Client: What is the starting design, and how does it sit on the target?
The target is a DUF1893 domain-containing protein from Eubacteriales: MHKTKKLIDCFQKNKYTCLIANNGEIVYTSFDKGVRPLTEFYHSQNRIGLNDLQLIDKVIGKGAAFLCVLIGIKRIHTDVISKSALDVLDQYKIQTTYETMTEYIVNADKTGHCPVETLSEKFDTPESFYPALLDFFKKRGVKKSC
The starting design is a 77-residue minibinder: EDEFWRFLSPFVRNQLLNRLVREGARRGLSRREILRLARRYMREFRELIRRVMREEGREEFSIVEGYEIFLEFMRRR

Predicted complex (target, then binder):
């Protein structure tokens, strides 16, 4: 708890969008939007062997929740979480705290639903979701993050 | 083609590593041995993908299709 409060303070002070710690020590930070920080960390070699991962984030939707399962995140604190994300995290027994729950995640410019959130609703497991997410990214090329 | 592999390989490598770490812990394998096995399996899987592409006359698969081939590859291991 004390270390978690310090991590949240650091996250807010530096205005990160994503911060990951292992055993209370920061191992990754990002300013990128959407699920990109989590996909980047998931593919990082520095992740291997870390067994007490904690995430501090701004917004967690169902897609991000699936990624947290794949990464092996044990605990999450986030400003905003969707109902479907919380259901996934509870199913996989990931300890979760949040400031606000919302029905759905909007895109970065708030003009509609996040495309990644929409895609994620079609899947029940991280392993079925992630290949489809990669096909989604491959087809669209460069696109705005959520 | 290389774009298909660029998208698929990081994901299947992570899936493979997760399995090898679990199996390695039970068998006493070192980190170095696990990484060597992962590199070998990834080479074998890539060759399998290329073979299936040639046999079917296709230049690429969707990532979902590639993952299904990976699951079958791992089932035989």
């Amino acid at each position: 708890m004390h270390k978690t409060k310090k991590l949240i303070d650091c996250f807010q002070k530096n205005k990160y969008t994503c911060l990951i710690a292992n055993n209370g020590e920061i191992v990754y930070t990002s300013f990128d939007k959407g699920v990109r920080p989590l996909t980047e960390f998931y593919h990082s070699q520095n992740r291997i062997g870390l067994n007490d991962l904690q995430l501090i984030d701004k917004v967690i939707g169902k897609g991000a929740a699936f990624l947290c399962v794949l990464i092996g995140i044990k605990r999450i604190h986030t400003d905003v979480i969707s109902k479907s994300a919380l259901d996934v995290l509870d199913q996989y027994k990931i300890q979760t705290t949040y400031e606000t729950m919302t029905e759905y995640i909007v895109n970065a410019d708030k003009t509609g639903h996040c495309p990644v959130e929409t895609l994620s609703e079609k899947f029940d497991t991280p392993e079925s979701f992630y290949p489809a997410l990669l096909d989604f990214f491959k087809k669209r090329g460069v696109k705005k993050s959520c | 083609e290389d774009e298909f592999w660029r998208f698929l390989s990081p994901f299947v490598r992570n899936q493979l590593l997760n399995r090898l770490v679990r199996e390695g812990a039970r068998r006493g394998l070192s980190r170095r041995e696990i990484l060597r096995l992962a590199r070998r399996y990834m080479r074998e899987f890539r060759e399998l993908i290329r073979r299936v592409m040639r046999e079917e006359g296709r230049e690429e698969f969707s990532i979902v299709e590639g993952y299904e081939i990976f699951l079958e590859f791992m089932r035989r291991r």

Consultant: From binder helix 1, Phe7 and Phe11 cover a largely nonpolar target patch including Tyr42, Tyr130, Pro131, Leu134 and Phe137. From helix 3, Ile63, Val64 and Tyr67 gather around the target's Pro131. Binder Glu3 and Glu60 meet target Lys138. All structures and binding outcomes here come from computation, not experiment.

Client: What does N18D do? The binder's Asn18 only grazes the target's Arg47 and Leu70.

Consultant: Predicted binding is improved, and this becomes the baseline. Asp18 forms a salt bridge with Arg47, so the gain likely comes from pairing opposite charges.

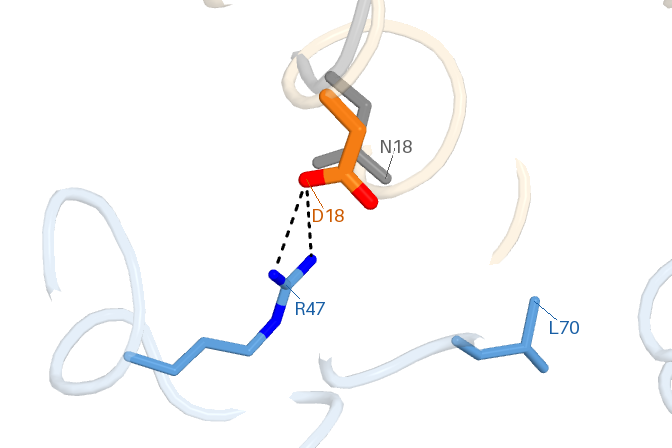
N18D beside target Arg47 and Leu70, with the old side chain gray, the new one orange and target residues blue. Only one of the repeated predictions is pictured each time, with dashes for its possible hydrogen bonds; a bond that most other predictions lack is treated as absent in the text.

Client: And P10N? Pro10 rests against the target's His43.

Consultant: That design ranks worse. Asn10 still meets His43, but binder Phe11 loses target Leu134. Proline's rigid ring may help position this stretch of helix.

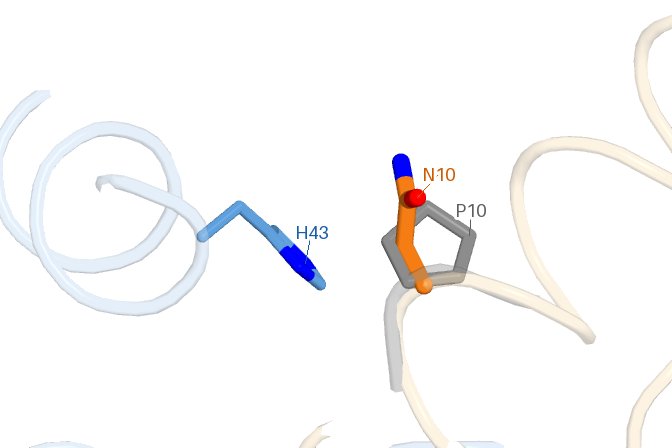
P10N with target His43.

Client: Asn14 lies against target Tyr42 and hydrogen-bonds to its backbone and to Arg47. What about N14D?

Consultant: Predicted affinity decreases sharply. Asp14 bonds to Tyr42 and forms a salt bridge with Arg47, but the Tyr42 backbone bond goes. Binder Phe11 gains target Leu70 and Glu127, while Glu3 and Phe7 lose Lys138, and Phe7 also loses Phe137. A second negative charge near Asp18 may shift the helix.

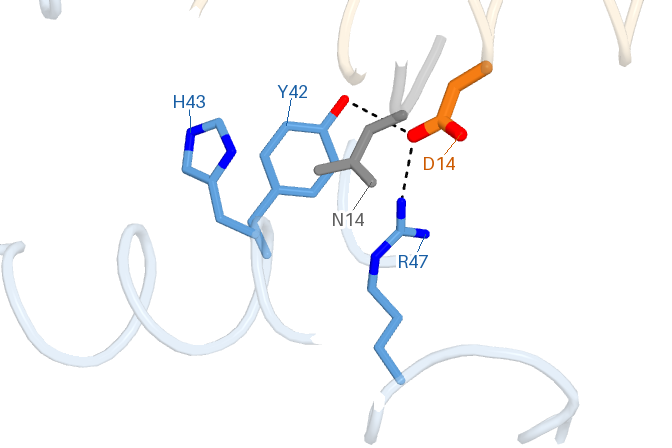
N14D with target Tyr42, His43 and Arg47.

Client: What about R13F with S62Q? Arg13 brushes target Gln45, and Ser62 brushes Asp135.

Consultant: Predicted binding is reduced. Phe13 finds no lasting partner, and Gln62 remains marginal at Asp135. The contacts don't explain the decline.

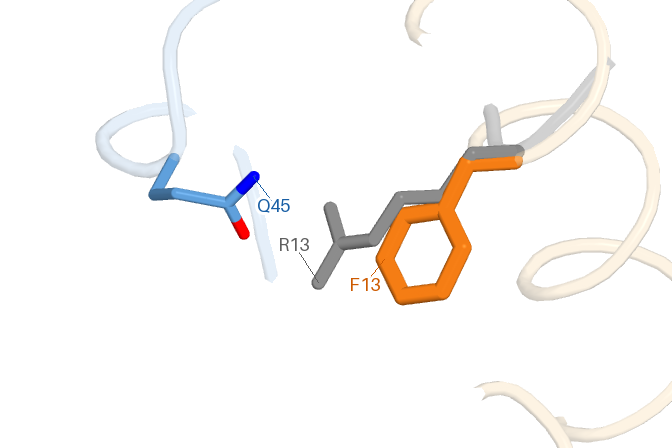
R13F with target Gln45.

Client: Suppose P10Y and R13H change those residues by the target's His43 and Gln45?

Consultant: The design ranks far worse. Both new residues keep the old contacts, but binder Phe7 loses Phe137 and Phe11 loses Leu134. That last loss echoes P10N, hinting that proline matters, though His13 may contribute.

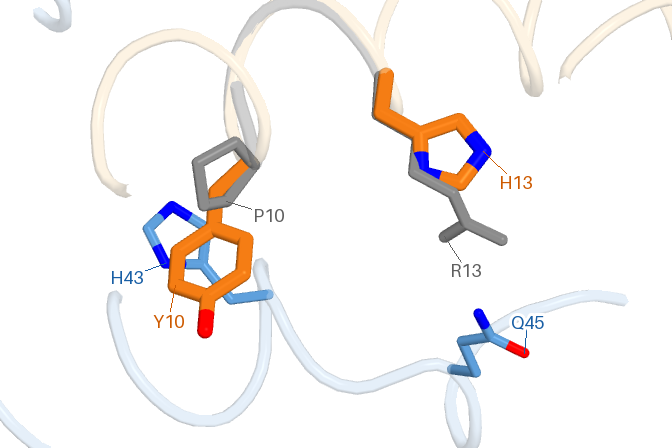
P10Y and R13H with target His43 and Gln45.

Client: How about L8I with D18T? Leu8 has no regular target contact, and Asp18 pairs with Arg47.

Consultant: Predicted affinity decreases steeply, and the binder has no reliable placement. Threonine cannot form the salt bridge, and both new residues branch near the backbone, which helices tend to disfavor. Either substitution could be responsible.

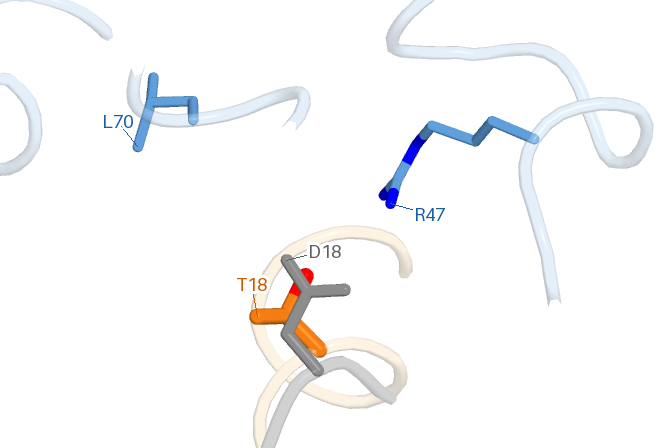
D18T with target Arg47 and Leu70.

Client: In the baseline, Phe11 touches target Tyr42, Tyr130, Pro131 and Leu134. What does F11L do?

Consultant: It ranks far worse. Leu11 keeps the other partners but no longer reaches Tyr42. Being hydrophobic seems insufficient here, as the site probably needs the ring's reach and flat face.

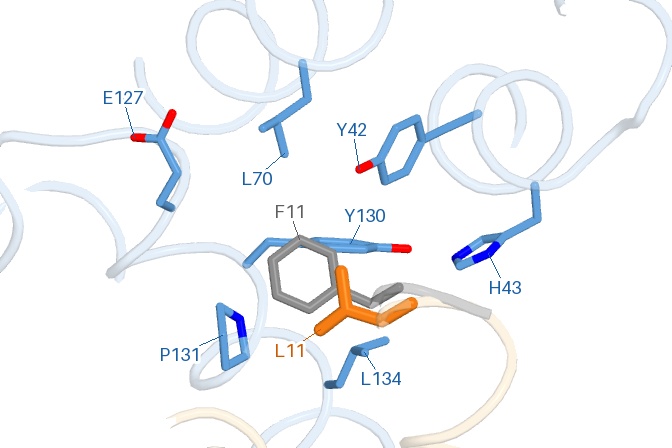
F11L with target Tyr42, Tyr130, Pro131, Leu134 and their neighbors.

Client: And F7D with F11M? Phe7 lies on target Leu134, Phe137 and Lys138, next to Phe11's patch.

Consultant: Predicted binding is greatly reduced, and the binder's position becomes uncertain. Removing both rings and bringing a charge to a nonpolar surface plausibly undoes the interface core, though the effects can't be separated.

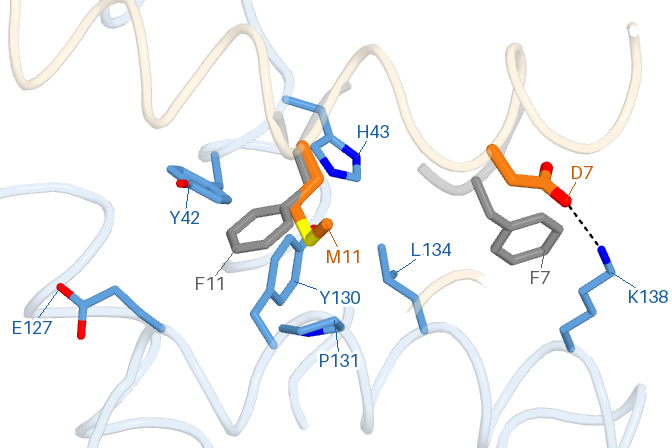
F7D and F11M with target residues including Tyr42, Tyr130, Leu134 and Lys138.

Client: What happens with N14L, given Asn14's hydrogen bonds to target Tyr42 and Arg47?

Consultant: Predicted binding is essentially unchanged, so the baseline stays. Leu14 nestles against Tyr42 and His43, while binder Pro10 loses His43 and Asp18 loses its salt bridge. Nonpolar contact may offset the missing polar bonds. Evidently this position tolerates leucine better than aspartate.

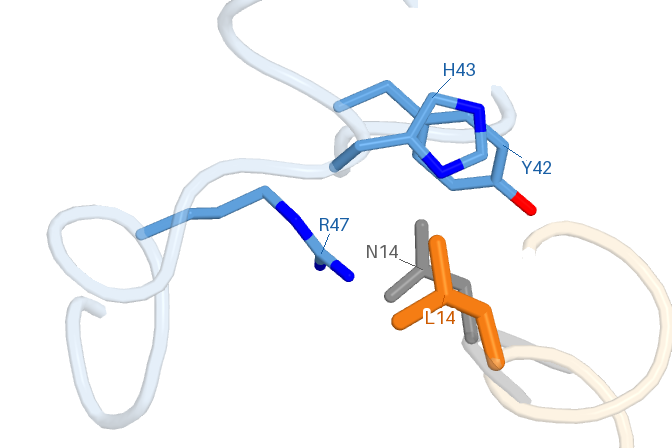
N14L with target Tyr42, His43 and Arg47.

Client: Take N14D with Y67H. Asn14 has those same bonds, and Tyr67 leans on target Glu127 and Pro131.

Consultant: This ranks far worse. Asp14 meets Tyr42 and pairs with Arg47, while His67 keeps only Pro131. Binder Phe7 loses Phe137, and Phe11 loses Leu134. N14D alone is already very costly, so histidine's share is unclear.

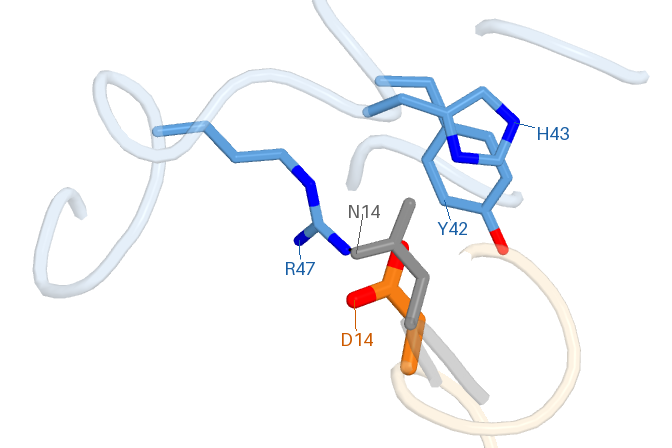
N14D with target Tyr42, His43 and Arg47.

Client: What does F11Q do where Phe11 spans the target's Tyr42 to Leu134 patch?

Consultant: Predicted affinity decreases a great deal, with no dependable binding position. A flexible, polar amide is probably a poor substitute for a ring on this surface.

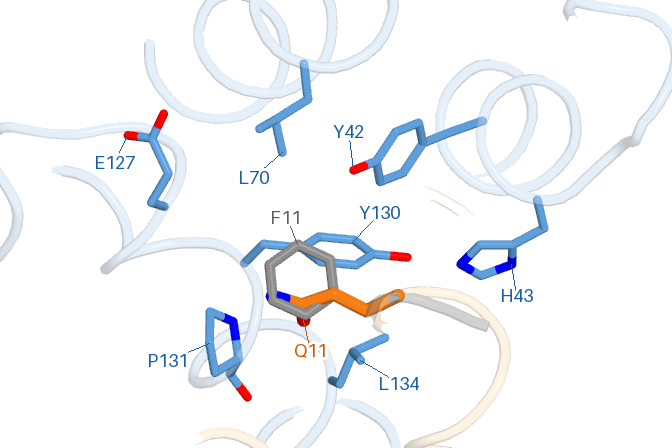
F11Q with target Tyr42, Tyr130, Pro131, Leu134 and their neighbors.

Client: Val64 sits on target Pro131 and Ala132, and its backbone hydrogen-bonds to Asp135. How does V64E fare?

Consultant: It ranks worse. Glu64 retains those contacts but brings a negative charge close to Asp135. Repulsion and the loss of a compact nonpolar side chain may both count.

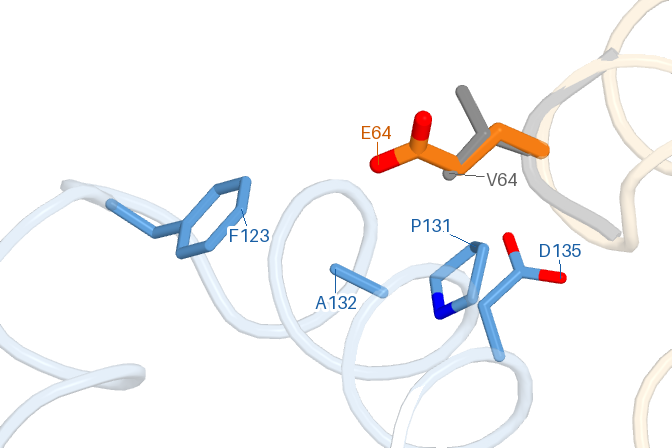
V64E with target Phe123, Pro131, Ala132 and Asp135.

Client: And F4K? Phe4 only skims the target's Lys138.

Consultant: Predicted binding is much reduced. Lys4 lies against Lys138, binder Ile63 and Val64 lose their backbone bonds to Asp135, and Val64 leaves Ala132. The adjacent positive charges may be unfavorable, or Phe4 may support the binder's own fold.

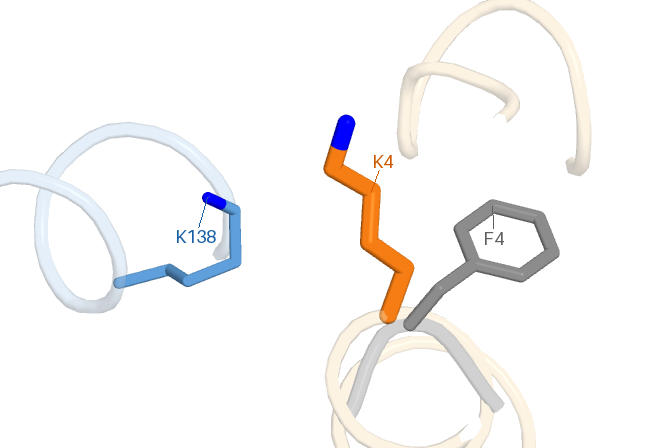
F4K with target Lys138.

Client: What about F11W with V64Y, enlarging the residues on the target's Tyr42 patch and at Pro131 and Ala132?

Consultant: The pair ranks far worse. Trp11 keeps Phe11's partners, but Tyr64 holds only Pro131. Binder Ile63 loses Asp135 and Phe7 loses Leu134, although Arg31 gains a bond to the backbone of target Gln45. Extra bulk at either position may tilt the binder.

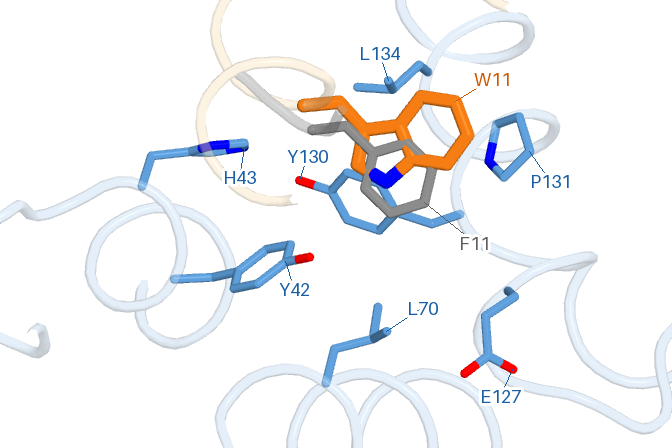
F11W with target Tyr42, Tyr130, Pro131, Leu134 and their neighbors.

Client: How about L17Y with A38V? Leu17 just reaches target Ile48, while Ala38 in helix 2 has no consistent target contact.

Consultant: Predicted affinity increases, and both substitutions join N18D in the baseline. Tyr17 settles against Ile48, Val38 still has no target partner, and binder Phe11 trades Leu134 for Leu70. The larger ring plausibly extends the interface, but Val38 could help within the binder, and neither is seen alone.

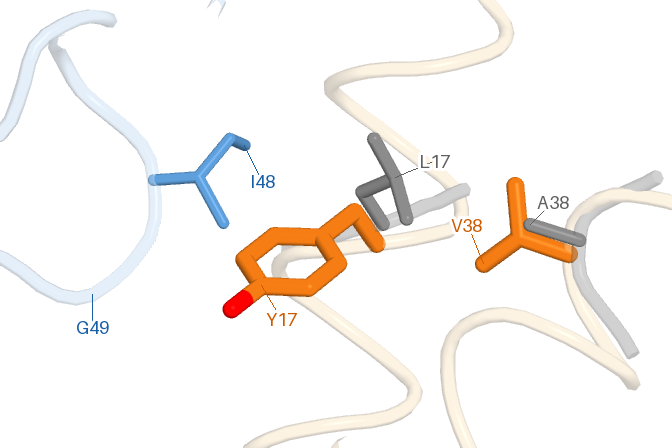
L17Y and A38V with target Ile48 and Gly49.

Client: And I63M with V64S? Ile63 contacts target Pro131, Leu134, Asp135 and Lys138, Val64 contacts Pro131 and Ala132, and both backbones bond to Asp135.

Consultant: Against the new baseline, it ranks worse. Met63 loses Lys138, Ser64 makes only faint contact, and binder Phe7 loses Leu134 and Phe137. The branched side chains probably fit more snugly.

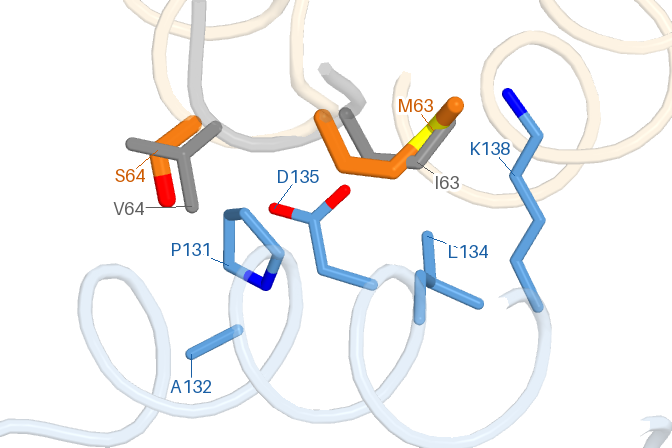
I63M and V64S with target Pro131, Ala132, Leu134, Asp135 and Lys138.

Client: What does V64S do alone, at Val64's seat on target Pro131 and Ala132?

Consultant: Predicted binding is reduced. Ser64 keeps the backbone bond to Asp135 and adds another hydrogen bond to it, but gives up Pro131 and Ala132. The nonpolar contact seems worth more. Serine could therefore explain the previous decline without Met63.

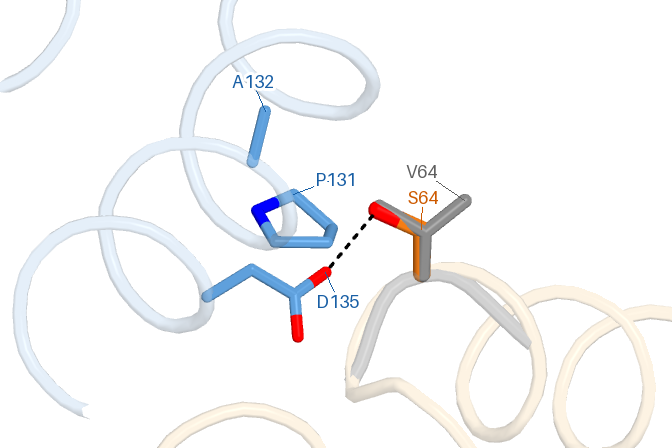
V64S with target Pro131, Ala132 and Asp135.

Client: Which design is best overall?

Consultant: The one carrying L17Y, N18D and A38V. It ranks far better than the start, and its interface is predicted with confidence.
Its sequence is: EDEFWRFLSPFVRNQLYDRLVREGARRGLSRREILRLVRRYMREFRELIRRVMREEGREEFSIVEGYEIFLEFMRRR

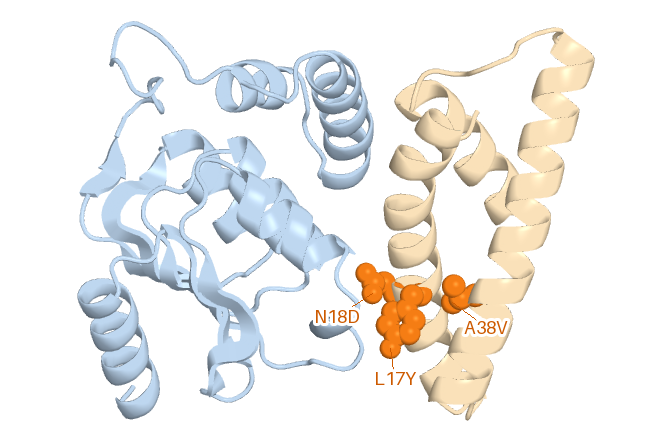
The final complex, with the target pale blue, the binder pale orange and side chains that differ from the start as orange spheres.

Client: So what does this target want from a binder?

Consultant: The predictions favor a nonpolar core, with binder Phe11 on target Tyr42, Leu70, Tyr130 and Pro131, and Phe7 on Leu134, Phe137 and Lys138. Binder Ile63 and Val64 add branched side chains around Pro131 and backbone bonds to Asp135, with Tyr67 alongside. At the edge, they favor Asp18 opposite target Arg47 and probably Tyr17 on Ile48, a gain seen only together with Val38.

They also favor keeping binder Pro10 and Phe4, and a neutral asparagine or leucine at 14. They argue against leucine or glutamine at 11, aspartate at 14, lysine at 4, and glutamate or serine at 64, and against enlarging 11 and 64 together. A new polar bond is not predicted to help when it costs the nonpolar fit.